Q: How does an antibody grip a site where charged arginines lie among hydrophobic side chains? The target is a CGNR zinc finger domain-containing protein from Streptomyces, and the binder is an antibody Fv.

Target: MLDSGDSGPGANDGGPDDTGADGPLTSTVERGSFCVARCTCGWSGPARRARGLARDDATAHTTARHTPPNPR

Starting binder: VH: EVQLVQSGAEVKKPGESLKISCQAFGYTFTLALFEWIRQMPGQGLEWIGLIIDFLNFTNYNENFKGQATLSADKSSSTAYLQWSSLKASDTAMYFCARSLFKDAGAPEEIYWGQGTMVTVSS VL: DVVMTQTPLSLPVTPGEPASISCTSGQSLVDDDGDTEFHWYLQKPGQSPKLLIYKVSNRASGVPDRFSGSGSGTDFTLKISRVEAEDVGVYFCSQESHSPKTFGQGTKLEIK

Computed backbone of the complex, before any changes:
Amino acid sequence: MLDSGDSGPGANDGGPDDTGADGPLTSTVERGSFCVARCTCGWSGPARRARGLARDDATAHTTARHTPPNPR
Amino acid sequence: EVQLVQSGAEVKKPGESLKISCQAFGYTFTLALFEWIRQMPGQGLEWIGLIIDFLNFTNYNENFKGQATLSADKSSSTAYLQWSSLKASDTAMYFCARSLFKDAGAPEEIYWGQGTMVTVSS
Amino acid sequence: DVVMTQTPLSLPVTPGEPASISCTSGQSLVDDDGDTEFHWYLQKPGQSPKLLIYKVSNRASGVPDRFSGSGSGTDFTLKISRVEAEDVGVYFCSQESHSPKTFGQGTKLEIK
Repeated sequence: MLDSGDSGPGANDGGPDDTGADGPLTSTVERGSFCVARCTCGWSGPARRARGLARDDATAHTTARHTPPNPR
Repeated sequence: EVQLVQSGAEVKKPGESLKISCQAFGYTFTLALFEWIRQMPGQGLEWIGLIIDFLNFTNYNENFKGQATLSADKSSSTAYLQWSSLKASDTAMYFCARSLFKDAGAPEEIYWGQGTMVTVSS
Repeated sequence: DVVMTQTPLSLPVTPGEPASISCTSGQSLVDDDGDTEFHWYLQKPGQSPKLLIYKVSNRASGVPDRFSGSGSGTDFTLKISRVEAEDVGVYFCSQESHSPKTFGQGTKLEIK
């Protein structure tokens, strides 16, 4: 059971750089008035006309796809 | 290095349809869109619309919706413009362009095709 | 549609002189992100249009520093500090802050 980091006050910024940094990462790319969220997992969000909407897409994707499920 | 090649000039009659192509070469992988602009006699430019081929997304100038149809073949990096029921006022040079999606603040990159002259006359 | 109005429409210049082209839009080009998607293109004789200045003031790759863009909101200006023979062509302003993308009528720059 390797659940030791699940809820610790993760505010401790000393978290491991190498493993946390290697997980799926989102970013946004843009061209003119269009902005698109992308993930290193290969996912792309819809075309948005505002950066905030693309960032919301990225957050929703991470929550839905990359948040570990609760242990049983 | 990147080159867009459009299909050849066409002479059409009113009521006929049009399908022109735009193929990108020297381009191995990118996040990009195609867009179409026509240049009317006397130098006027009109934006027709765009297709974001990696998203299967199109955005049209409402003035041409129902007349213009955009499509793309991702495997060949080719975009198509179809135009239904041509009028003499559709006589123009039709350009395609390919623009890259980039991180915020990165320099803009846009590549243009050579243009396709379409003449609509009786 | 956002109307883009260029002045002048014809611009004869002597080589070495400065040149200035104005473009006004019918409404503000500042978008919801605070960006201004206003651009200048140059179409040299017999060629396709090419990006000259993007987002008001940024020179595209390969564009000499004698070209500069400025403005905000609805009023924009392209300046050429010293016109050279290779600068001949038609200059278009454009906006894509609002759909559809629209262009000015063009300014034909010629050597007199």

A: It has to accommodate both chemistries across strands, loops and a helix. At the start, heavy Phe101 lies across target Val29, Glu30, Arg31, Phe34 and Val36. Heavy Glu35 and light Glu96 form salt bridges with target Arg31, as light Asp33 and Asp35 do with target Arg51.

All structures and outcomes here are computed, not measured. Numbering runs sequentially along each chain, and residues not marked heavy or light belong to the target.

Q: Is the light Asp32Ile + light Ser99Asp variant a stronger binder than the starting design?

A: Yes, it is predicted to be stronger. Light Asp32 has no stable partner, whereas isoleucine rests against target Ala50. Light Ser99 only grazes Arg49, whereas aspartate forms a salt bridge with it. Both suit their neighbours chemically, so either could explain the gain. This variant becomes the current lead.

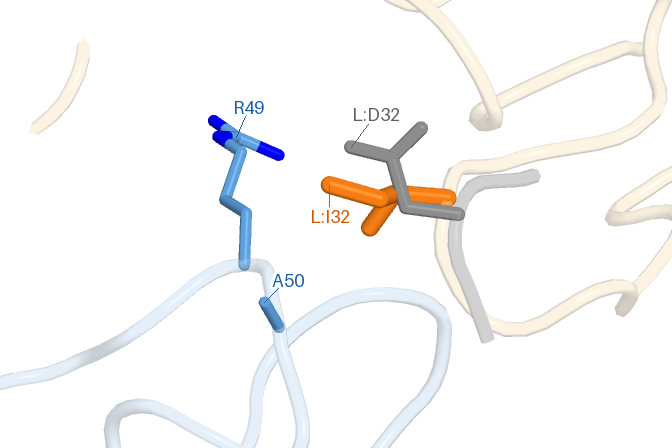
Light Asp32Ile is shown with the old side chain gray, the new one orange, and target Arg49 and Ala50 blue. Each close-up shows one of several predicted models, with close polar atoms joined by dashes; some don't hold up in repeat predictions, and the text doesn't count them.

Q: Does adding heavy Thr30Asp + heavy Leu33Met + heavy Ala104Glu + heavy Glu108Leu disrupt association with the target?

A: No, predicted association improves. At heavy 104, an alanine that skims target Glu30 becomes a glutamate bridging to Arg51 and Arg55, which may outweigh having Glu30's like charge nearby. Heavy 108 trades a faint touch on Gly32 for packing against Arg31. Heavy Met33 keeps leucine's Arg31 contact but loses Phe34, and heavy 30 stays unengaged. All four edits carry forward into the current lead.

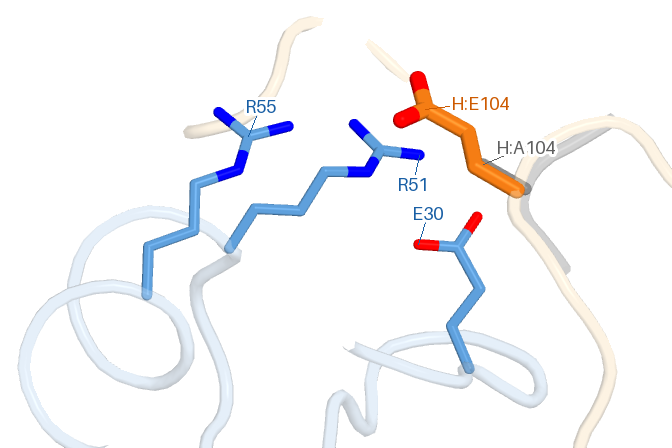
Heavy Ala104Glu is shown with target Glu30, Arg51 and Arg55.

Q: Is heavy Leu31Val + light Asp33Phe + light Asp35Glu + light Lys101Glu stronger or weaker than the current lead?

A: Much weaker, by prediction. Light Phe33 packs broadly but gives up aspartate's salt bridge and backbone hydrogen bond to target Arg51, and light 35 loses its bridge too. Heavy 31 swaps Val29 for Val36, light 101 leaves Arg31's vicinity, and heavy Glu104 loses Arg55. Stripping two acidic partners from Arg51 is a plausible cause, though no edit is isolated.

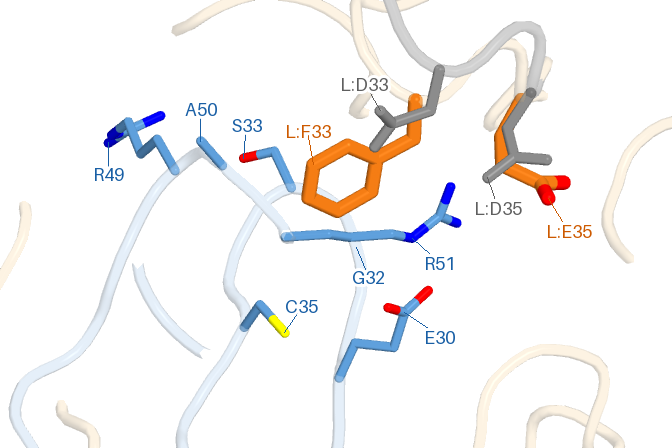
Light Asp33Phe + light Asp35Glu appear with target residues including Arg49, Ala50 and Arg51, the old binder overlaid on the new pose.

Q: Is heavy Ile52Met + heavy Asn59Tyr + heavy Leu100Trp + light Asp35Glu an upgrade for binding?

A: No, it is a predicted downgrade. Heavy Met52 packs against target Phe34 and Ala47, which isoleucine only brushes, while heavy 59 and 100 remain marginal and light 35 keeps its Arg51 bridge. Despite new salt bridges elsewhere, heavy Leu31 loses Val29, heavy Leu55 loses Val36 and heavy Phe57 loses Ala47. The larger side chains may unsettle existing hydrophobic packing.

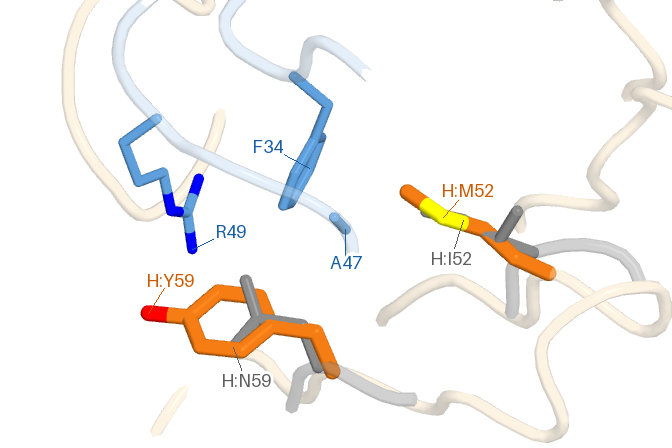
Heavy Ile52Met + heavy Asn59Tyr are shown with target Phe34, Ala47 and Arg49.

Q: Does heavy Lys102Tyr + heavy Leu108Thr + light Asp99Ser + light Lys101Ser bind more strongly than the current lead?

A: No, its modelled binding is far weaker. Heavy 102 loses its backbone-to-backbone hydrogen bond with target Glu30, heavy 108 its packing on Arg31, and light 99 its bridge to Arg49. Removing light Lys101's positive charge from beside Arg31 apparently cannot compensate.

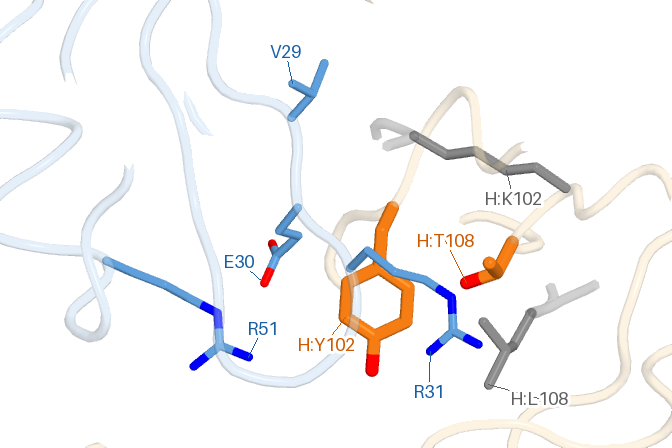
Heavy Lys102Tyr + heavy Leu108Thr appear with target Val29, Glu30, Arg31 and Arg51.

Q: Does heavy Leu55Trp + heavy Phe57Leu + heavy Asp103Ser + light Ile32Pro disrupt association?

A: Yes, severely, in the prediction. Where heavy Leu55 covers target Val36 and Ala47, tryptophan spreads over the strands, and the pose shifts. Heavy 57 loses Phe34, heavy 103 loses its faint contacts, and light 32 moves from Ala50 to Gly52 and Asp56. Heavy Leu31 also comes off Val29 and Arg38. Tryptophan's bulk or proline's constrained backbone may force a poorer fit.

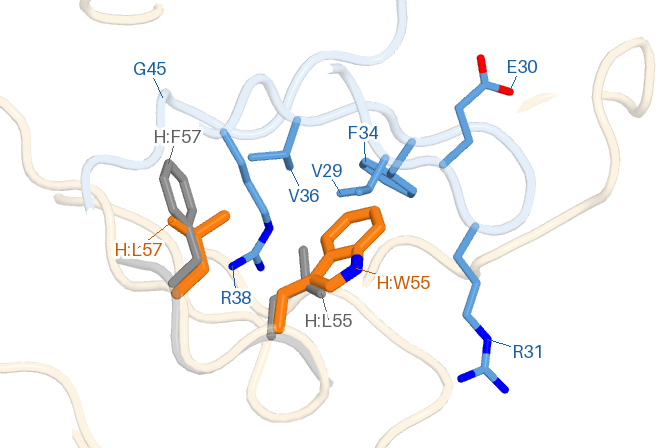
Heavy Leu55Trp + heavy Phe57Leu appear with target residues including Phe34, Val36 and Arg38, the old binder overlaid on the new pose.

Q: Is heavy Phe54Leu + heavy Leu100Ala + heavy Asp103Pro + light Glu37Gln stronger or weaker than the current lead?

A: Stronger, as computed. Light Gln37 keeps glutamate's packing on target Gly32 and adds a hydrogen bond to its backbone; an amide can donate such a bond, while a carboxylate cannot. The three heavy positions remain peripheral, but heavy Asp30 gains a bridge to Arg38 and heavy Leu31 moves from Val29 to Val36. The credit cannot be divided, and all four edits join the current lead.

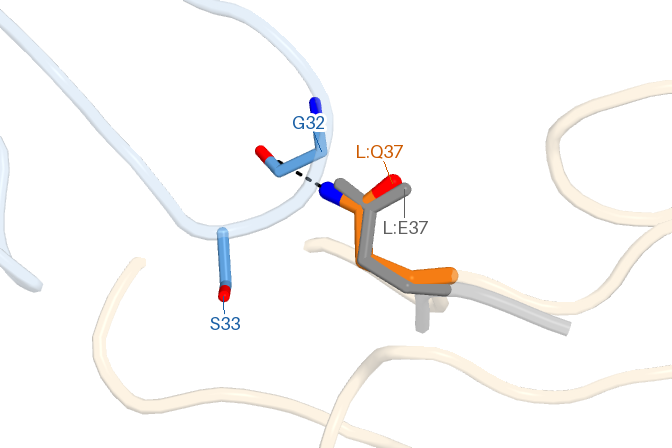
Light Glu37Gln is shown with target Gly32 and Ser33.

Q: Is heavy Ala32Val + heavy Ala100Pro + heavy Pro103Arg + heavy Ala106Glu an upgrade?

A: No, it is a sideways move in predicted binding. Heavy 32 and 106 have no lasting contact before or after, and heavy 100 and 103 still only skim the target from Thr28 to Arg31. The new charges find no partners, and the current lead stays.

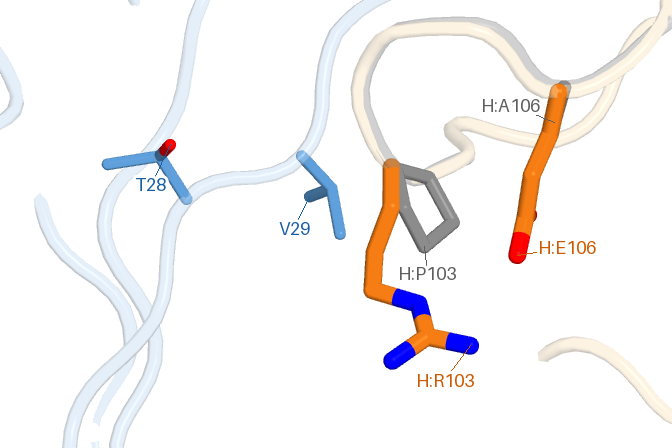
Heavy Pro103Arg + heavy Ala106Glu appear with target Thr28 and Val29.

Q: Is the heavy Leu55Ile + light Glu96Met variant a stronger binder than the current lead?

A: No, it is expected to be weaker. Heavy Ile55, branching nearer the backbone, keeps target Ala47 but loses Val36. Light Met96 exchanges a salt bridge with Arg31 for packing on Phe34, and heavy Asp30 loses its Arg38 bridge. The cost could lie in shape, charge or both.

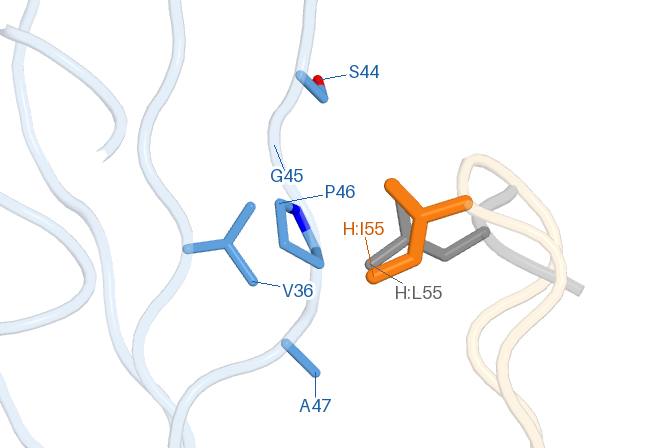
Heavy Leu55Ile is shown with target Val36 and Ser44 through Ala47.

Q: Does heavy Asn56Ser + light Ser97Thr disrupt association?

A: No, modelled association is essentially unaffected. Heavy 56 stays out of steady contact, and light 97 goes from no partner to just brushing target Ser33, probably too little to matter. Neither edit is kept.

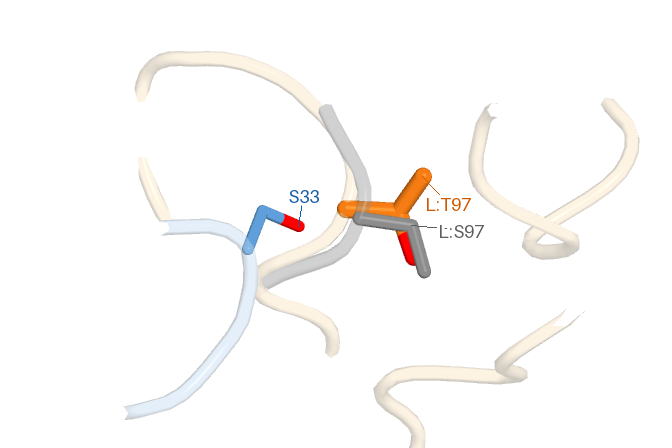
Light Ser97Thr is shown with target Ser33.

Q: Is heavy Ser99Asn + light Asp33Asn stronger or weaker than the current lead?

A: Far weaker, according to the prediction. Heavy Asn99 retains serine's hydrogen bond and packing with target Arg31. Light Asn33 preserves aspartate's packing and backbone bond, even adding one to Arg49, but cannot form the Arg51 salt bridge. That points to lost charge, although the larger residue at heavy 99 may carry a cost the contacts do not reveal.

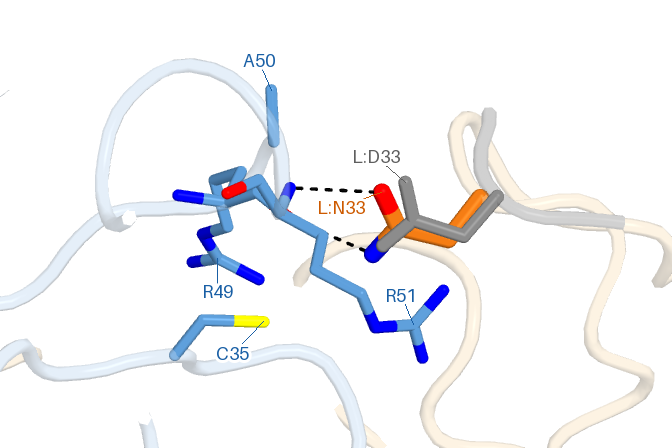
Light Asp33Asn appears with target Cys35, Arg49, Ala50 and Arg51, the old binder overlaid on the new pose.

Q: Is light Val30Leu + light Ser97Thr an upgrade?

A: No, computed binding is about level, so the current lead stands. Neither position holds the target before or after. Light Asp33 loses its Arg51 salt bridge here without evident penalty, so keeping a negative charge nearby may matter more than that exact pairing.

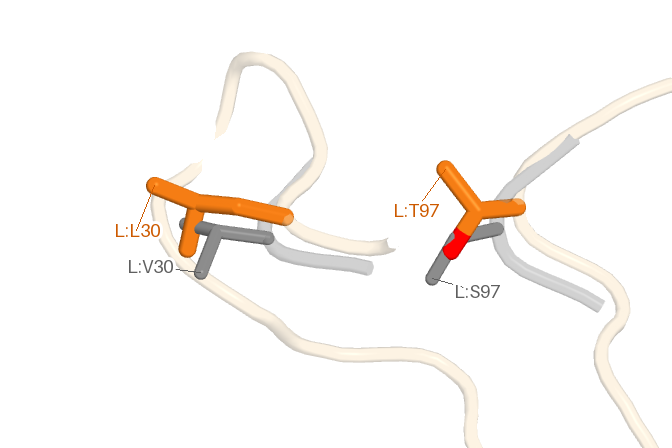
Light Ser97Thr + light Val30Leu are shown with no target residue near enough to draw.

Q: Does heavy Lys102Asn + light Asp33Trp + light Gln37Ser + light Asp99Tyr bind more strongly than the current lead?

A: No, it is predicted to be far weaker. The original residues supply hydrogen bonds to the target backbone at Glu30, Gly32 and Arg51, plus salt bridges to Arg49 and Arg51. The variant's placement is too uncertain to read new contacts, so blaming the loss of those anchors is only an inference.

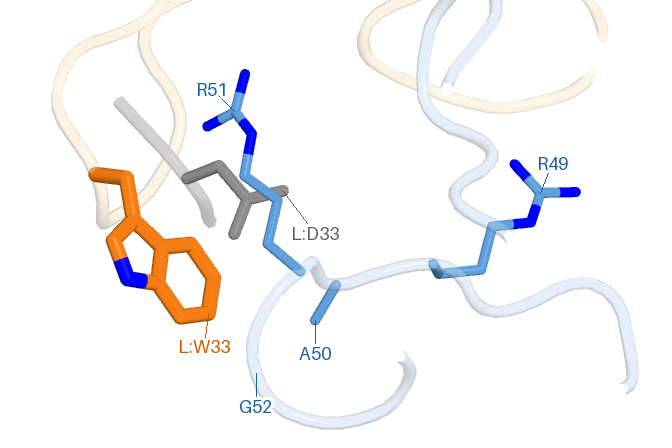
Light Asp33Trp appears with target Arg49 through Gly52, the variant overlaid on the earlier design's pose.

Q: Does heavy Phe29Ser + heavy Ala100Pro disrupt association?

A: No, predicted association hardly changes. Heavy 29 has no stable target contact with either side chain, and heavy 100 still just grazes Glu30 and Arg31, which may explain the tolerance. The current lead is retained.

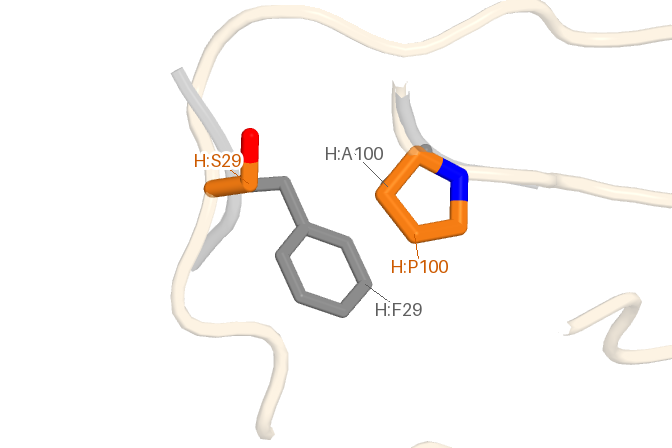
Heavy Ala100Pro + heavy Phe29Ser are shown with no target residue within drawing range.

Q: Is heavy Asp30Glu + heavy Pro103Met + light Asp33Gln + light Lys101Trp stronger or weaker than the current lead?

A: Weaker, as modelled. Heavy 30 loses its bridge to target Arg38 despite staying acidic. Light Gln33 keeps the packing and backbone bond at Arg51 but lacks the charge. Heavy 103 remains marginal, while light Trp101 replaces a like charge near Arg31 with packing on Phe34. The lost charge pairs plausibly outweigh that gain.

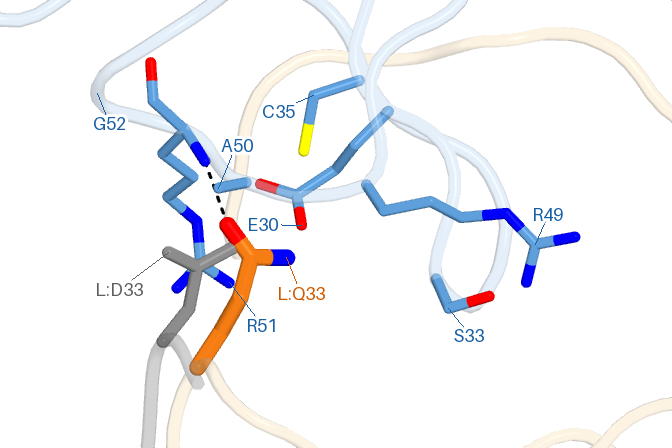
Light Asp33Gln appears with target residues including Arg49, Ala50 and Arg51.

Q: Which design comes out best overall?

A: The current lead, predicted to bind far better than the start. It carries heavy Thr30Asp + Leu33Met + Phe54Leu + Leu100Ala + Asp103Pro + Ala104Glu + Glu108Leu and light Asp32Ile + Glu37Gln + Ser99Asp.

Final binder: VH: EVQLVQSGAEVKKPGESLKISCQAFGYTFDLAMFEWIRQMPGQGLEWIGLIIDLLNFTNYNENFKGQATLSADKSSSTAYLQWSSLKASDTAMYFCARSAFKPEGAPLEIYWGQGTMVTVSS VL: DVVMTQTPLSLPVTPGEPASISCTSGQSLVDIDGDTQFHWYLQKPGQSPKLLIYKVSNRASGVPDRFSGSGSGTDFTLKISRVEAEDVGVYFCSQESHDPKTFGQGTKLEIK

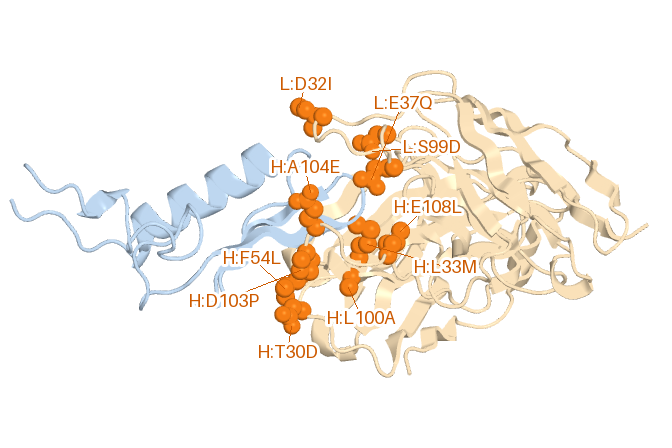
The whole final complex shows the target pale blue, the binder pale orange, and side chains that differ from the start as orange spheres.

Q: What does this target want from a binder?

A: The predictions favor acids facing its arginines: light Asp33, light Asp35 and heavy Glu104 at Arg51, heavy Glu35 and light Glu96 at Arg31, light Asp99 at Arg49, and heavy Asp30 at Arg38. They favor hydrophobic cover from heavy Leu31, Leu55, Phe57 and Phe101 over the target's Phe34, Val36 and Ala47 patch, with heavy Leu108 against Arg31 and light Ile32 against Ala50. Hydrogen bonds from light Gln37's amide and heavy Lys102's backbone secure the target's main chain.

They argue against replacing light Asp33, since every variant without that acid fares worse, and against crowding the hydrophobic patch or trading salt bridges for packing. Peripheral positions such as heavy 100 and 103 appear more tolerant. Because the edits always come in groups, each single-position preference remains an inference.